# Mutating a minibinder against a CdiI immunity protein

The target was a CdiI immunity protein domain-containing protein from Pseudomonadota: MMVPNTPLVFKRMCQNFGPDLGEFVSSWEDLSLLALHNLEISEARSLAPFIEDLLSGRYSDEDLKEFWWTMPVTTVFDSGNEVRRLLQQIREALTQPPYAEKR

The starting design was a 70-residue minibinder: QEYEHIPVISPDENGNLKITYQFKPVGAKEPIPLDKMSIEEAEEAIEKVESPFFKKQLKEQLEELKAARQ

Modelled complex:
């Protein structure tokens, strides 16, 4: 299954999932911060609509697992549930400083 | 059979992040967990790993599997 129109910034985020991440990451929160750490704030914010679509309920765990395998990643997940969890963590991070606007 | 070593992320019993390392046969879509390889296959594959860091990690994972099978 293919997710149409994957943004270039999403693929650039995926490049952070390299072979060495286990040296730097110890939690799901760390993983979401690693994913975003080298993106400009405006770039990171631009991920939100695409991430919301991936989390919309249109995609099964298997769909998300297959999608992840088409991205420029070296690190993979045991199942699509973990991909979904990562995306949920990134969505949460985008609601917090520095990515969120103040009220 | 040639392999790559791939970090794999999964939850532990409590839902916390756990990273393991698995072999992916060259040309395959998915890695193979060590517990689906025979001990001989796993040991042979580990010996071919050039990185001392990954070799050490994989050896530790294999020893845990051997212990769990006791």
């Amino acid at each position: 299954m293919m997710v149409p129109n994957t943004p270039l910034v999403f693929k650039r985020m995926c490049q952070n999932f390299g072979p060495d991440l286990g040296e730097f990451v110890s939690s799901w929160e760390d993983l979401s911060l690693l994913a975003l750490h080298n993106l400009e704030i405006s770039e990171a914010r631009s991920l939100a609509p695409f991430i919301e679509d991936l989390l919309s309920g249109r995609y099964s765990d298997e769909d998300l697992k297959e999608f992840w395998w088409t991205m420029p990643v070296t690190t993979v997940f045991d199942s699509g549930n973990e991909v979904r969890r990562l995306l949920q963590q990134i969505r949460e991070a985008l609601t917090q400083p520095p990515y969120a606007e103040k009220r | 059979q040639e392999y790559e070593h791939i970090p794999v992320i999964s939850p532990d019993e409590n839902g916390n992040l756990k990273i393991t390392y698995q072999f992916k046969p060259v040309g395959a879509k998915e890695p193979i967990p060590l517990d689906k390889m025979s001990i001989e296959e796993a040991e042979e594959a580990i010996e071919k790993v050039e990185s001392p860091f990954f070799k050490k990690q994989l050896k530790e994972q294999l020893e845990e599997l051997k212990a769990a099978r006791q």

The site centred on a target strand, Thr75 to Phe77, with which the binder's first strand paired through backbone hydrogen bonds. Binder Ile9 and Leu17 lay against a hydrophobic patch around target Trp28 and Leu31. Farther along, binder Pro7 met target Pro19, and a binder loop rested on target Trp69.

Every structure and every effect on binding described here came from computation, not experiment. Each round mutated the best design up to that point, called the parent sequence, and was judged against it.

## Round 1: P11K and L17N

With P11K and L17N together, predicted affinity fell, and the parent sequence stayed. Binder Pro11 had rested on target Glu82, and Leu17 on target Val25, Ser27, Trp28 and Leu31. The variant could not be placed reliably, so its contacts were unknown. A polar asparagine plausibly suited that hydrophobic patch poorly, but either mutation could have been responsible.

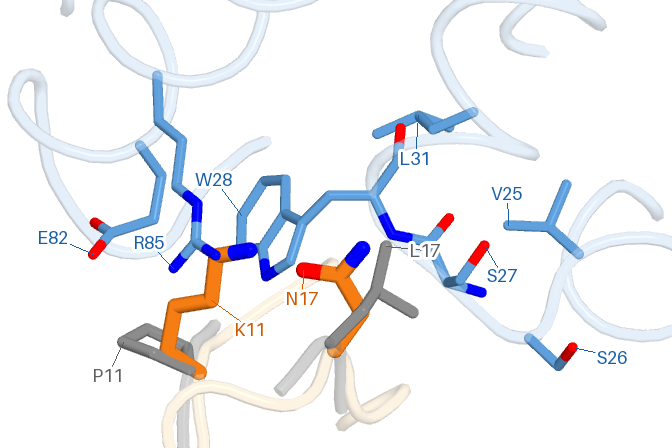
L17N and P11K laid onto the parent's pose, with old side chains in gray, new ones in orange, and target residues including Trp28, Leu31 and Glu82 in blue. Dashes in these pictures mark polar contacts in a single prediction; the text counts only contacts that most of the models share.

## Round 2: K29H

K29H left predicted affinity essentially unchanged and was not kept. Lysine and histidine alike only grazed target Trp69 from this binder loop, which suggested that the position contributed little.

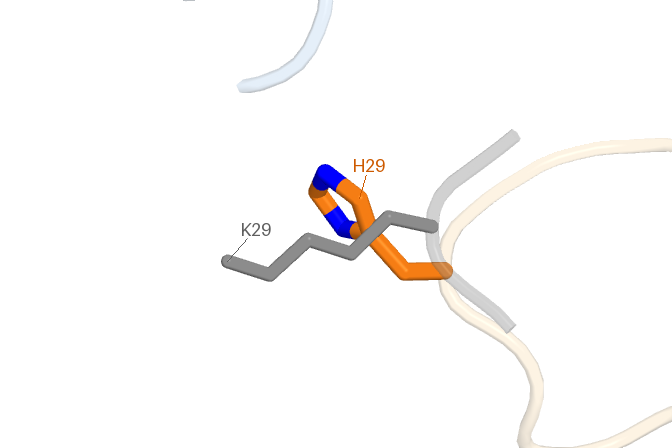
K29H, with no target residue near enough to draw.

## Round 3: P7N

P7N was predicted to boost binding greatly and entered the parent sequence. Binder Pro7 had lain against target Pro19 and Thr75, pairing its backbone with Val76. Asn7 kept that pairing and extended it to target Thr74, while hydrogen bonding to Thr75 and the backbone of Gly18 and Pro19.

Proline has no backbone NH to donate, so replacing it probably let the strands pair more fully, and the new amide could reach polar groups nearby. Elsewhere, binder Ser51 gained a hydrogen bond to target Asp20.

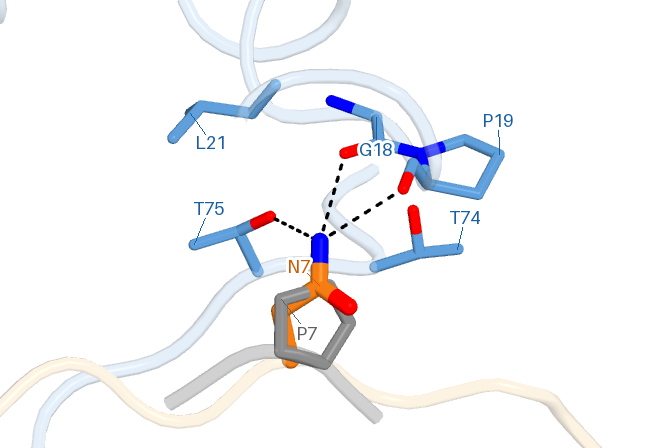
P7N beside target Gly18, Pro19, Thr74 and Thr75.

## Round 4: L17A

The modelled interaction got weaker with L17A, which was dropped. Binder Leu17 had spanned target Val25, Ser27, Trp28 and Leu31, whereas alanine reached only Trp28. A methyl group was probably too small to cover the patch, and a new salt bridge from binder Lys29 to target Glu66 did not make up the loss.

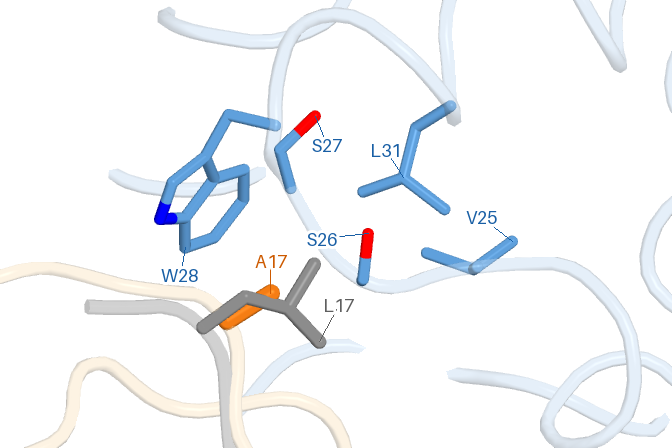
L17A near target Val25, Trp28 and Leu31.

## Round 5: H5D and V49S

Predicted affinity rose with H5D and V49S, and both were carried forward. Binder position 5, in the first strand, only brushed target Thr74 before and after, and loop position 49 held no lasting contact with the target. The contacts did not explain the gain, and neither mutation could be credited alone.

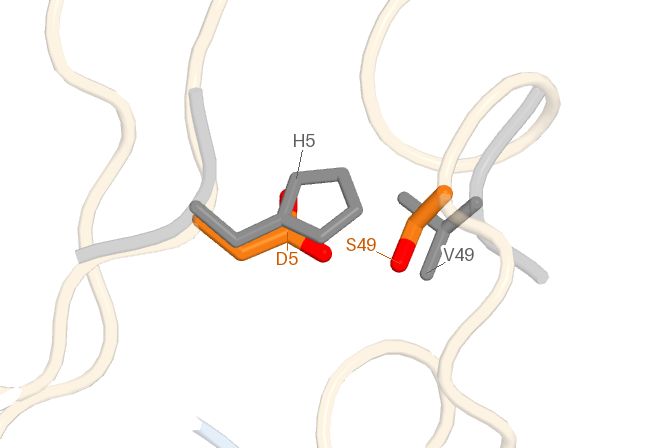
H5D and V49S, with no target residue in drawing range.

## Round 6: D5Y and P11E

D5Y with P11E was predicted to diminish binding, so neither was kept. Binder Tyr5 lost aspartate's faint contact with target Thr74. Glu11 gave up proline's packing against target Trp28 and Glu82 for a backbone hydrogen bond to Glu82 and a salt bridge with Arg85. An exposed salt bridge may have been poor payment for that packing, though the change at position 5 could also have been the cause.

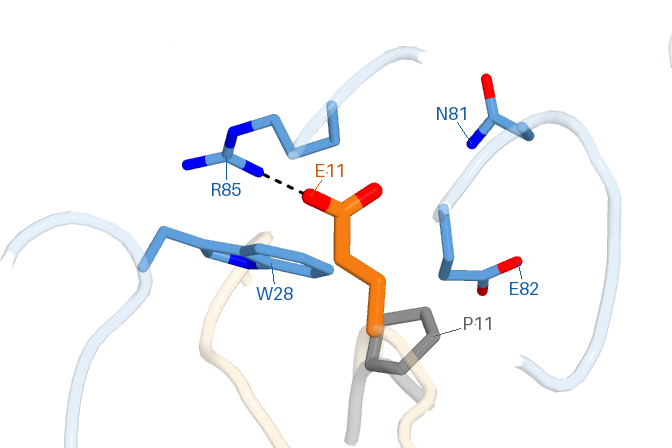
P11E among target Trp28, Glu82 and Arg85.

## Round 7: M37I

Predicted affinity decreased sharply with M37I, and the parent sequence stood. Neither side chain at this binder loop position kept contact with the target, and the one gain elsewhere was binder Phe54 settling on target Pro19. Nothing at the interface accounted for the drop.

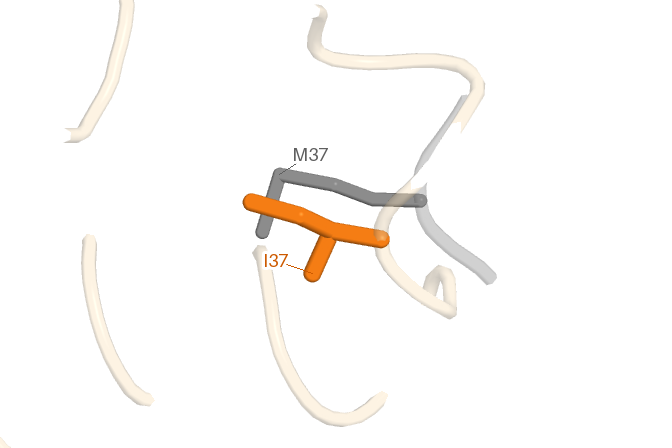
M37I, with no target residue close enough to show.

## Round 8: N7M

N7M made the modelled interaction weaker and was set aside. Binder Met7 preserved the backbone pairing with target Thr74 and Val76 and lay against Leu21, Gly22 and Thr75. However, it lost asparagine's hydrogen bonds to target Gly18, Pro19 and Thr75. This corner seemed to suit a compact polar side chain better than a long hydrophobic one.

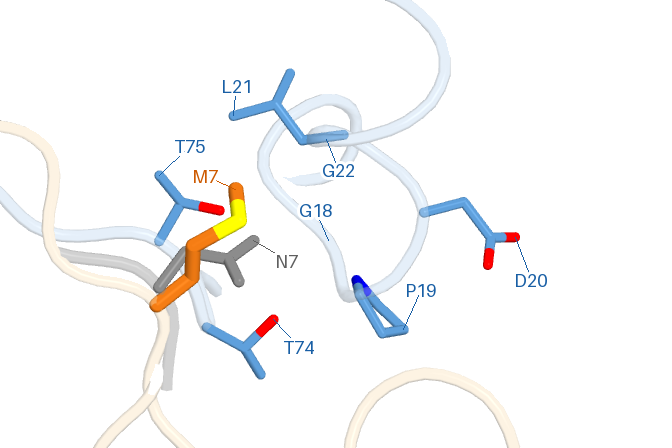
N7M near target Gly18, Pro19, Leu21, Gly22 and Thr75.

## Round 9: Y21F

Predicted affinity held about level with Y21F, which was not adopted. Binder Tyr21, in the second strand, had only skimmed target Gly22, and phenylalanine made no sustained contact. The hydroxyl appeared dispensable.

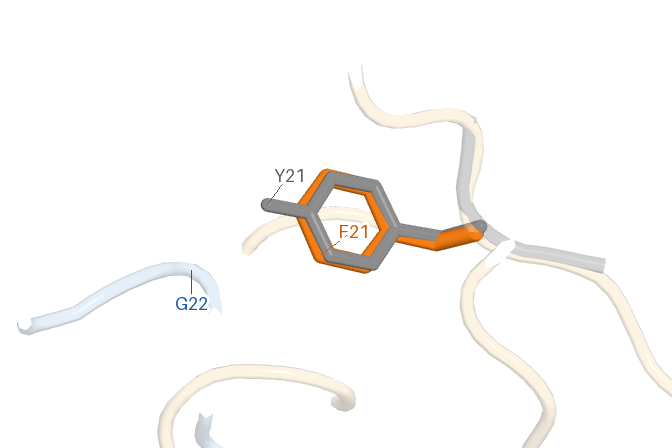
Y21F next to target Gly22.

## Round 10: I19F

I19F made little difference to the modelled interaction, and the parent sequence remained. Binder Ile19 had sat loosely beside target Leu21, Gly22 and Val25, and the larger ring settled onto Gly22. Binder Ile6 also reached target Trp69, but Asn7 lost its hydrogen bonds to the backbone of target Gly18 and Pro19. Gains and losses may have cancelled.

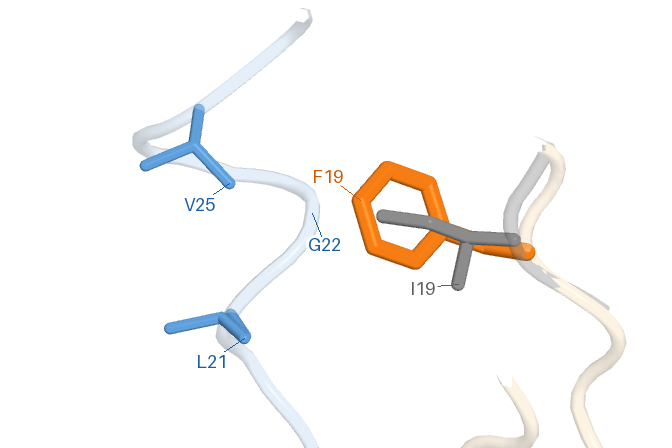
I19F facing target Leu21, Gly22 and Val25.

## Round 11: N7S

With N7S, predicted affinity stayed much the same, and asparagine was retained. Binder Ser7 kept the strand pairing with target Thr74 and Val76 and the hydrogen bond to the Pro19 backbone, but lacked those to Gly18 and Thr75. Set beside proline and methionine, this suggested that a free backbone NH and a small polar side chain mattered more than asparagine's full network.

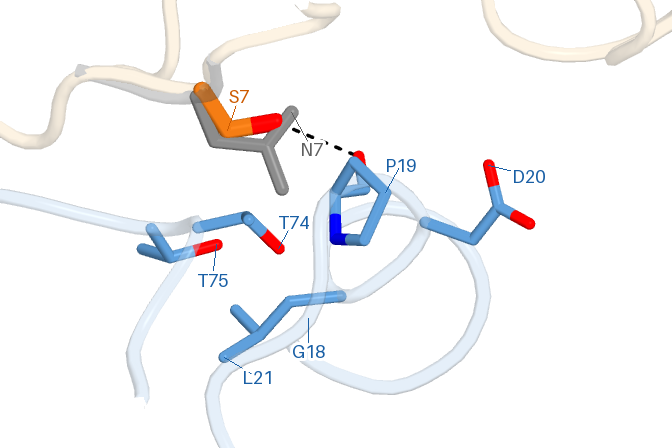
N7S beside target Gly18, Pro19 and Thr75.

## Round 12: L17F and E30L

Predicted affinity decreased with L17F and E30L, and both were discarded. Binder Phe17 touched everything leucine had and added target Ser26, while Leu30 lost glutamate's glancing contacts with target Lys65 and Trp69. The ring may have fitted the patch less well despite its reach, but the cost could equally have come from position 30.

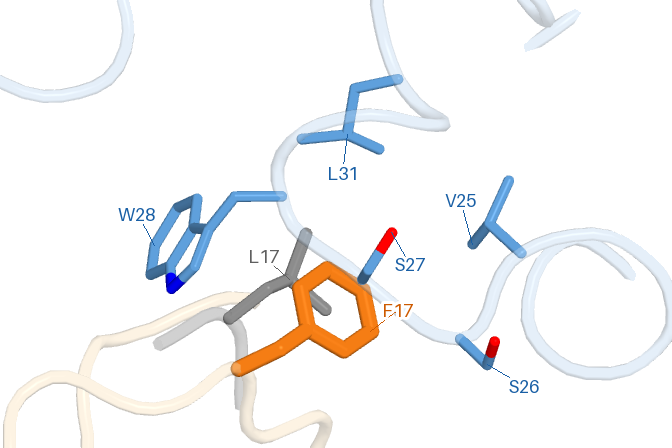
L17F against target Val25, Ser26, Trp28 and Leu31.

## Round 13: K24I

The modelled interaction got much stronger with K24I, which joined the parent sequence. Binder Lys24, in the second strand, had no stable contact with the target, whereas isoleucine lay against target Trp69. Binder Ile6 shifted from target Thr74 onto Trp69 and Val76, and binder Pro31 left Trp69. A branched, strand-favoring hydrophobic residue probably covered the indole ring better than a flexible, charged one.

Target Asp20 also changed partners, losing its hydrogen bond with binder Ser51 and gaining one from the backbone of binder Phe53.

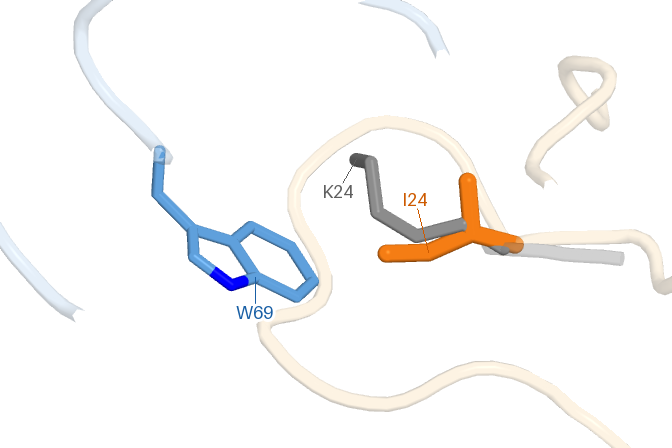
K24I alongside target Trp69.

## Round 14: M37I and L58M

M37I with L58M left predicted affinity roughly where it was, and neither was carried forward. Binder positions 37 and 58, the latter in the second helix, stayed clear of the interface. M37I alone had been costly in round 7, so L58M or the newer parent sequence may have offset it, but the contacts did not say which.

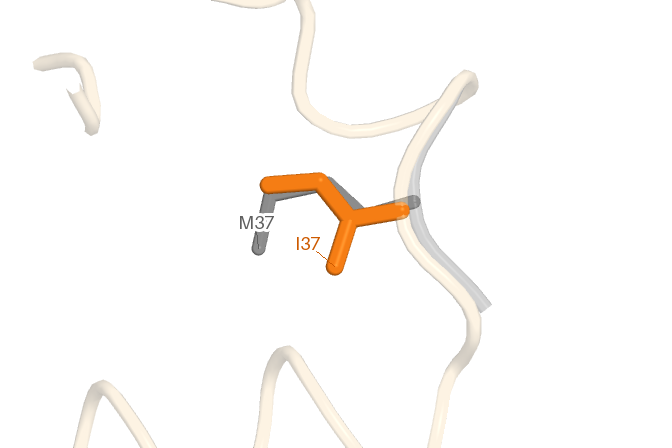
M37I, with no target residue nearby to draw.

## Round 15: F23L

Predicted affinity fell steeply with F23L, so phenylalanine stayed. Neither residue at this position in the binder's second strand held onto the target. Yet the backbones of binder Phe53 and Phe54 lost their hydrogen bonds to target Asp20, which returned to binder Ser51, and binder Asn7 stopped packing against target Pro19. The ring may have supported the fold that positioned the second helix.

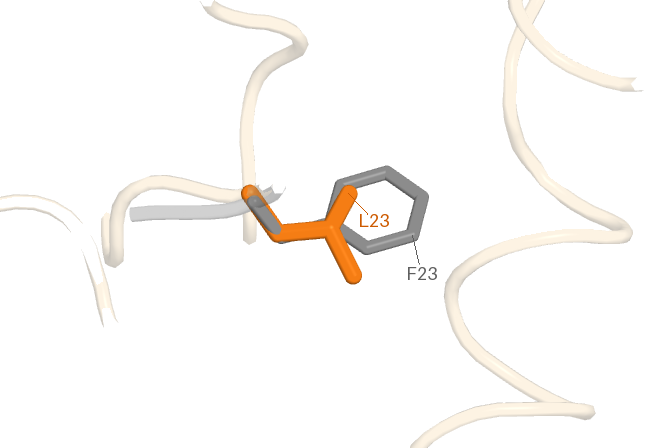
F23L, with no target residue within drawing distance.

## Round 16: Q22N

Q22N was predicted to diminish binding substantially and was not kept. This binder position had no persistent target contact either way, but target Asp20 again traded the backbones of binder Phe53 and Phe54 for Ser51. Asparagine is shorter than glutamine and less suited to strands, so it may have unsettled the binder's sheet.

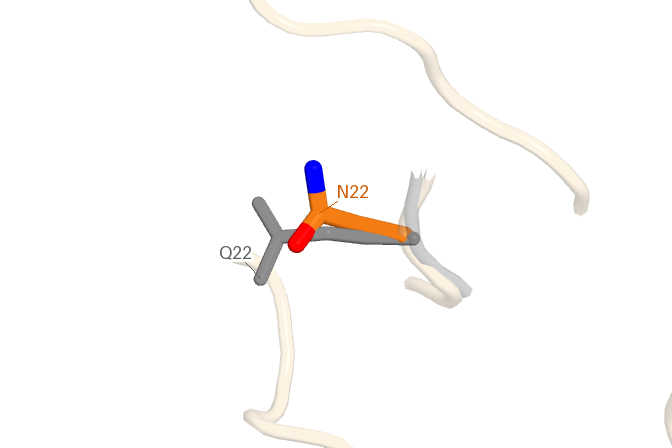
Q22N, with no target residue near enough to appear.

## Round 17: M37I and E60K

The modelled interaction got far weaker with M37I and E60K, leaving the parent sequence in place. Neither binder residue engaged the target before or after. Binder Pro31 regained target Trp69, but Phe53 and Phe54 once more lost their hydrogen bonds to target Asp20. The charge reversal in the second helix, M37I, or both might have disturbed that helix's placement.

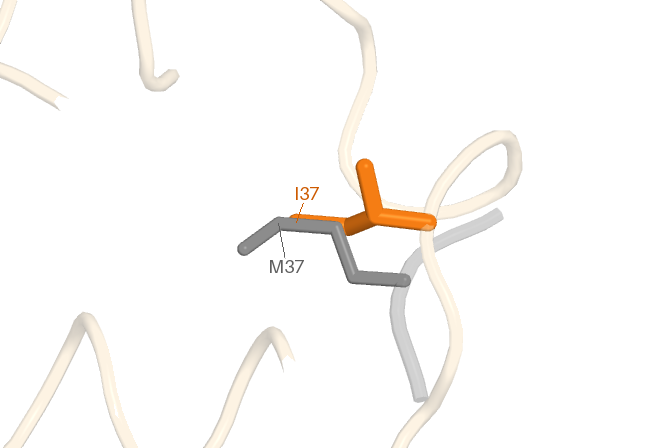
M37I, with no target residue close enough to include.

## The resulting design

The best design overall came from round 13 and carried H5D, P7N, K24I and V49S. Its predicted affinity was far above that of the starting design, and its interface was modelled with confidence.

Its sequence was: QEYEDINVISPDENGNLKITYQFIPVGAKEPIPLDKMSIEEAEEAIEKSESPFFKKQLKEQLEELKAARQ

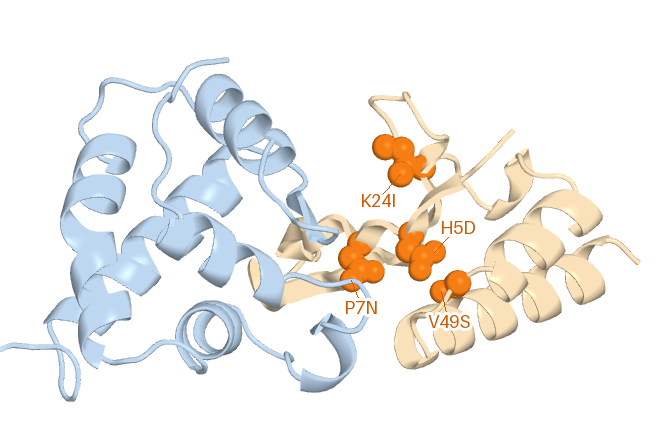
The whole final complex, with the target in pale blue, the binder in pale orange and the mutated side chains as orange spheres.

## What this target wanted from a binder

The predictions favored a binder strand paired with target Thr74, Val76 and Asp78. At binder position 7, they preferred a small polar residue, asparagine or serine, able to reach the backbone of target Pro19. Proline and methionine did less well.

They also favored hydrophobic cover on the target's tryptophans. Binder Ile9, never varied, lay against target Trp28, Leu31 and Phe77, flanked by Pro11 and Leu17. Alanine seemed too small at position 17, and asparagine or phenylalanine there, like charged residues at position 11, appeared only in paired mutations that lowered predicted affinity. Over target Trp69, isoleucine at binder position 24 was strongly preferred to lysine, with binder Ile6 alongside.

Finally, the models favored keeping the backbones of binder Phe53 and Phe54 bonded to target Asp20, since losing those bonds repeatedly accompanied large drops in predicted affinity. They argued against casual changes to binder Gln22, Phe23 and, depending on context, Met37, which seemed to matter without any steady contact with the target.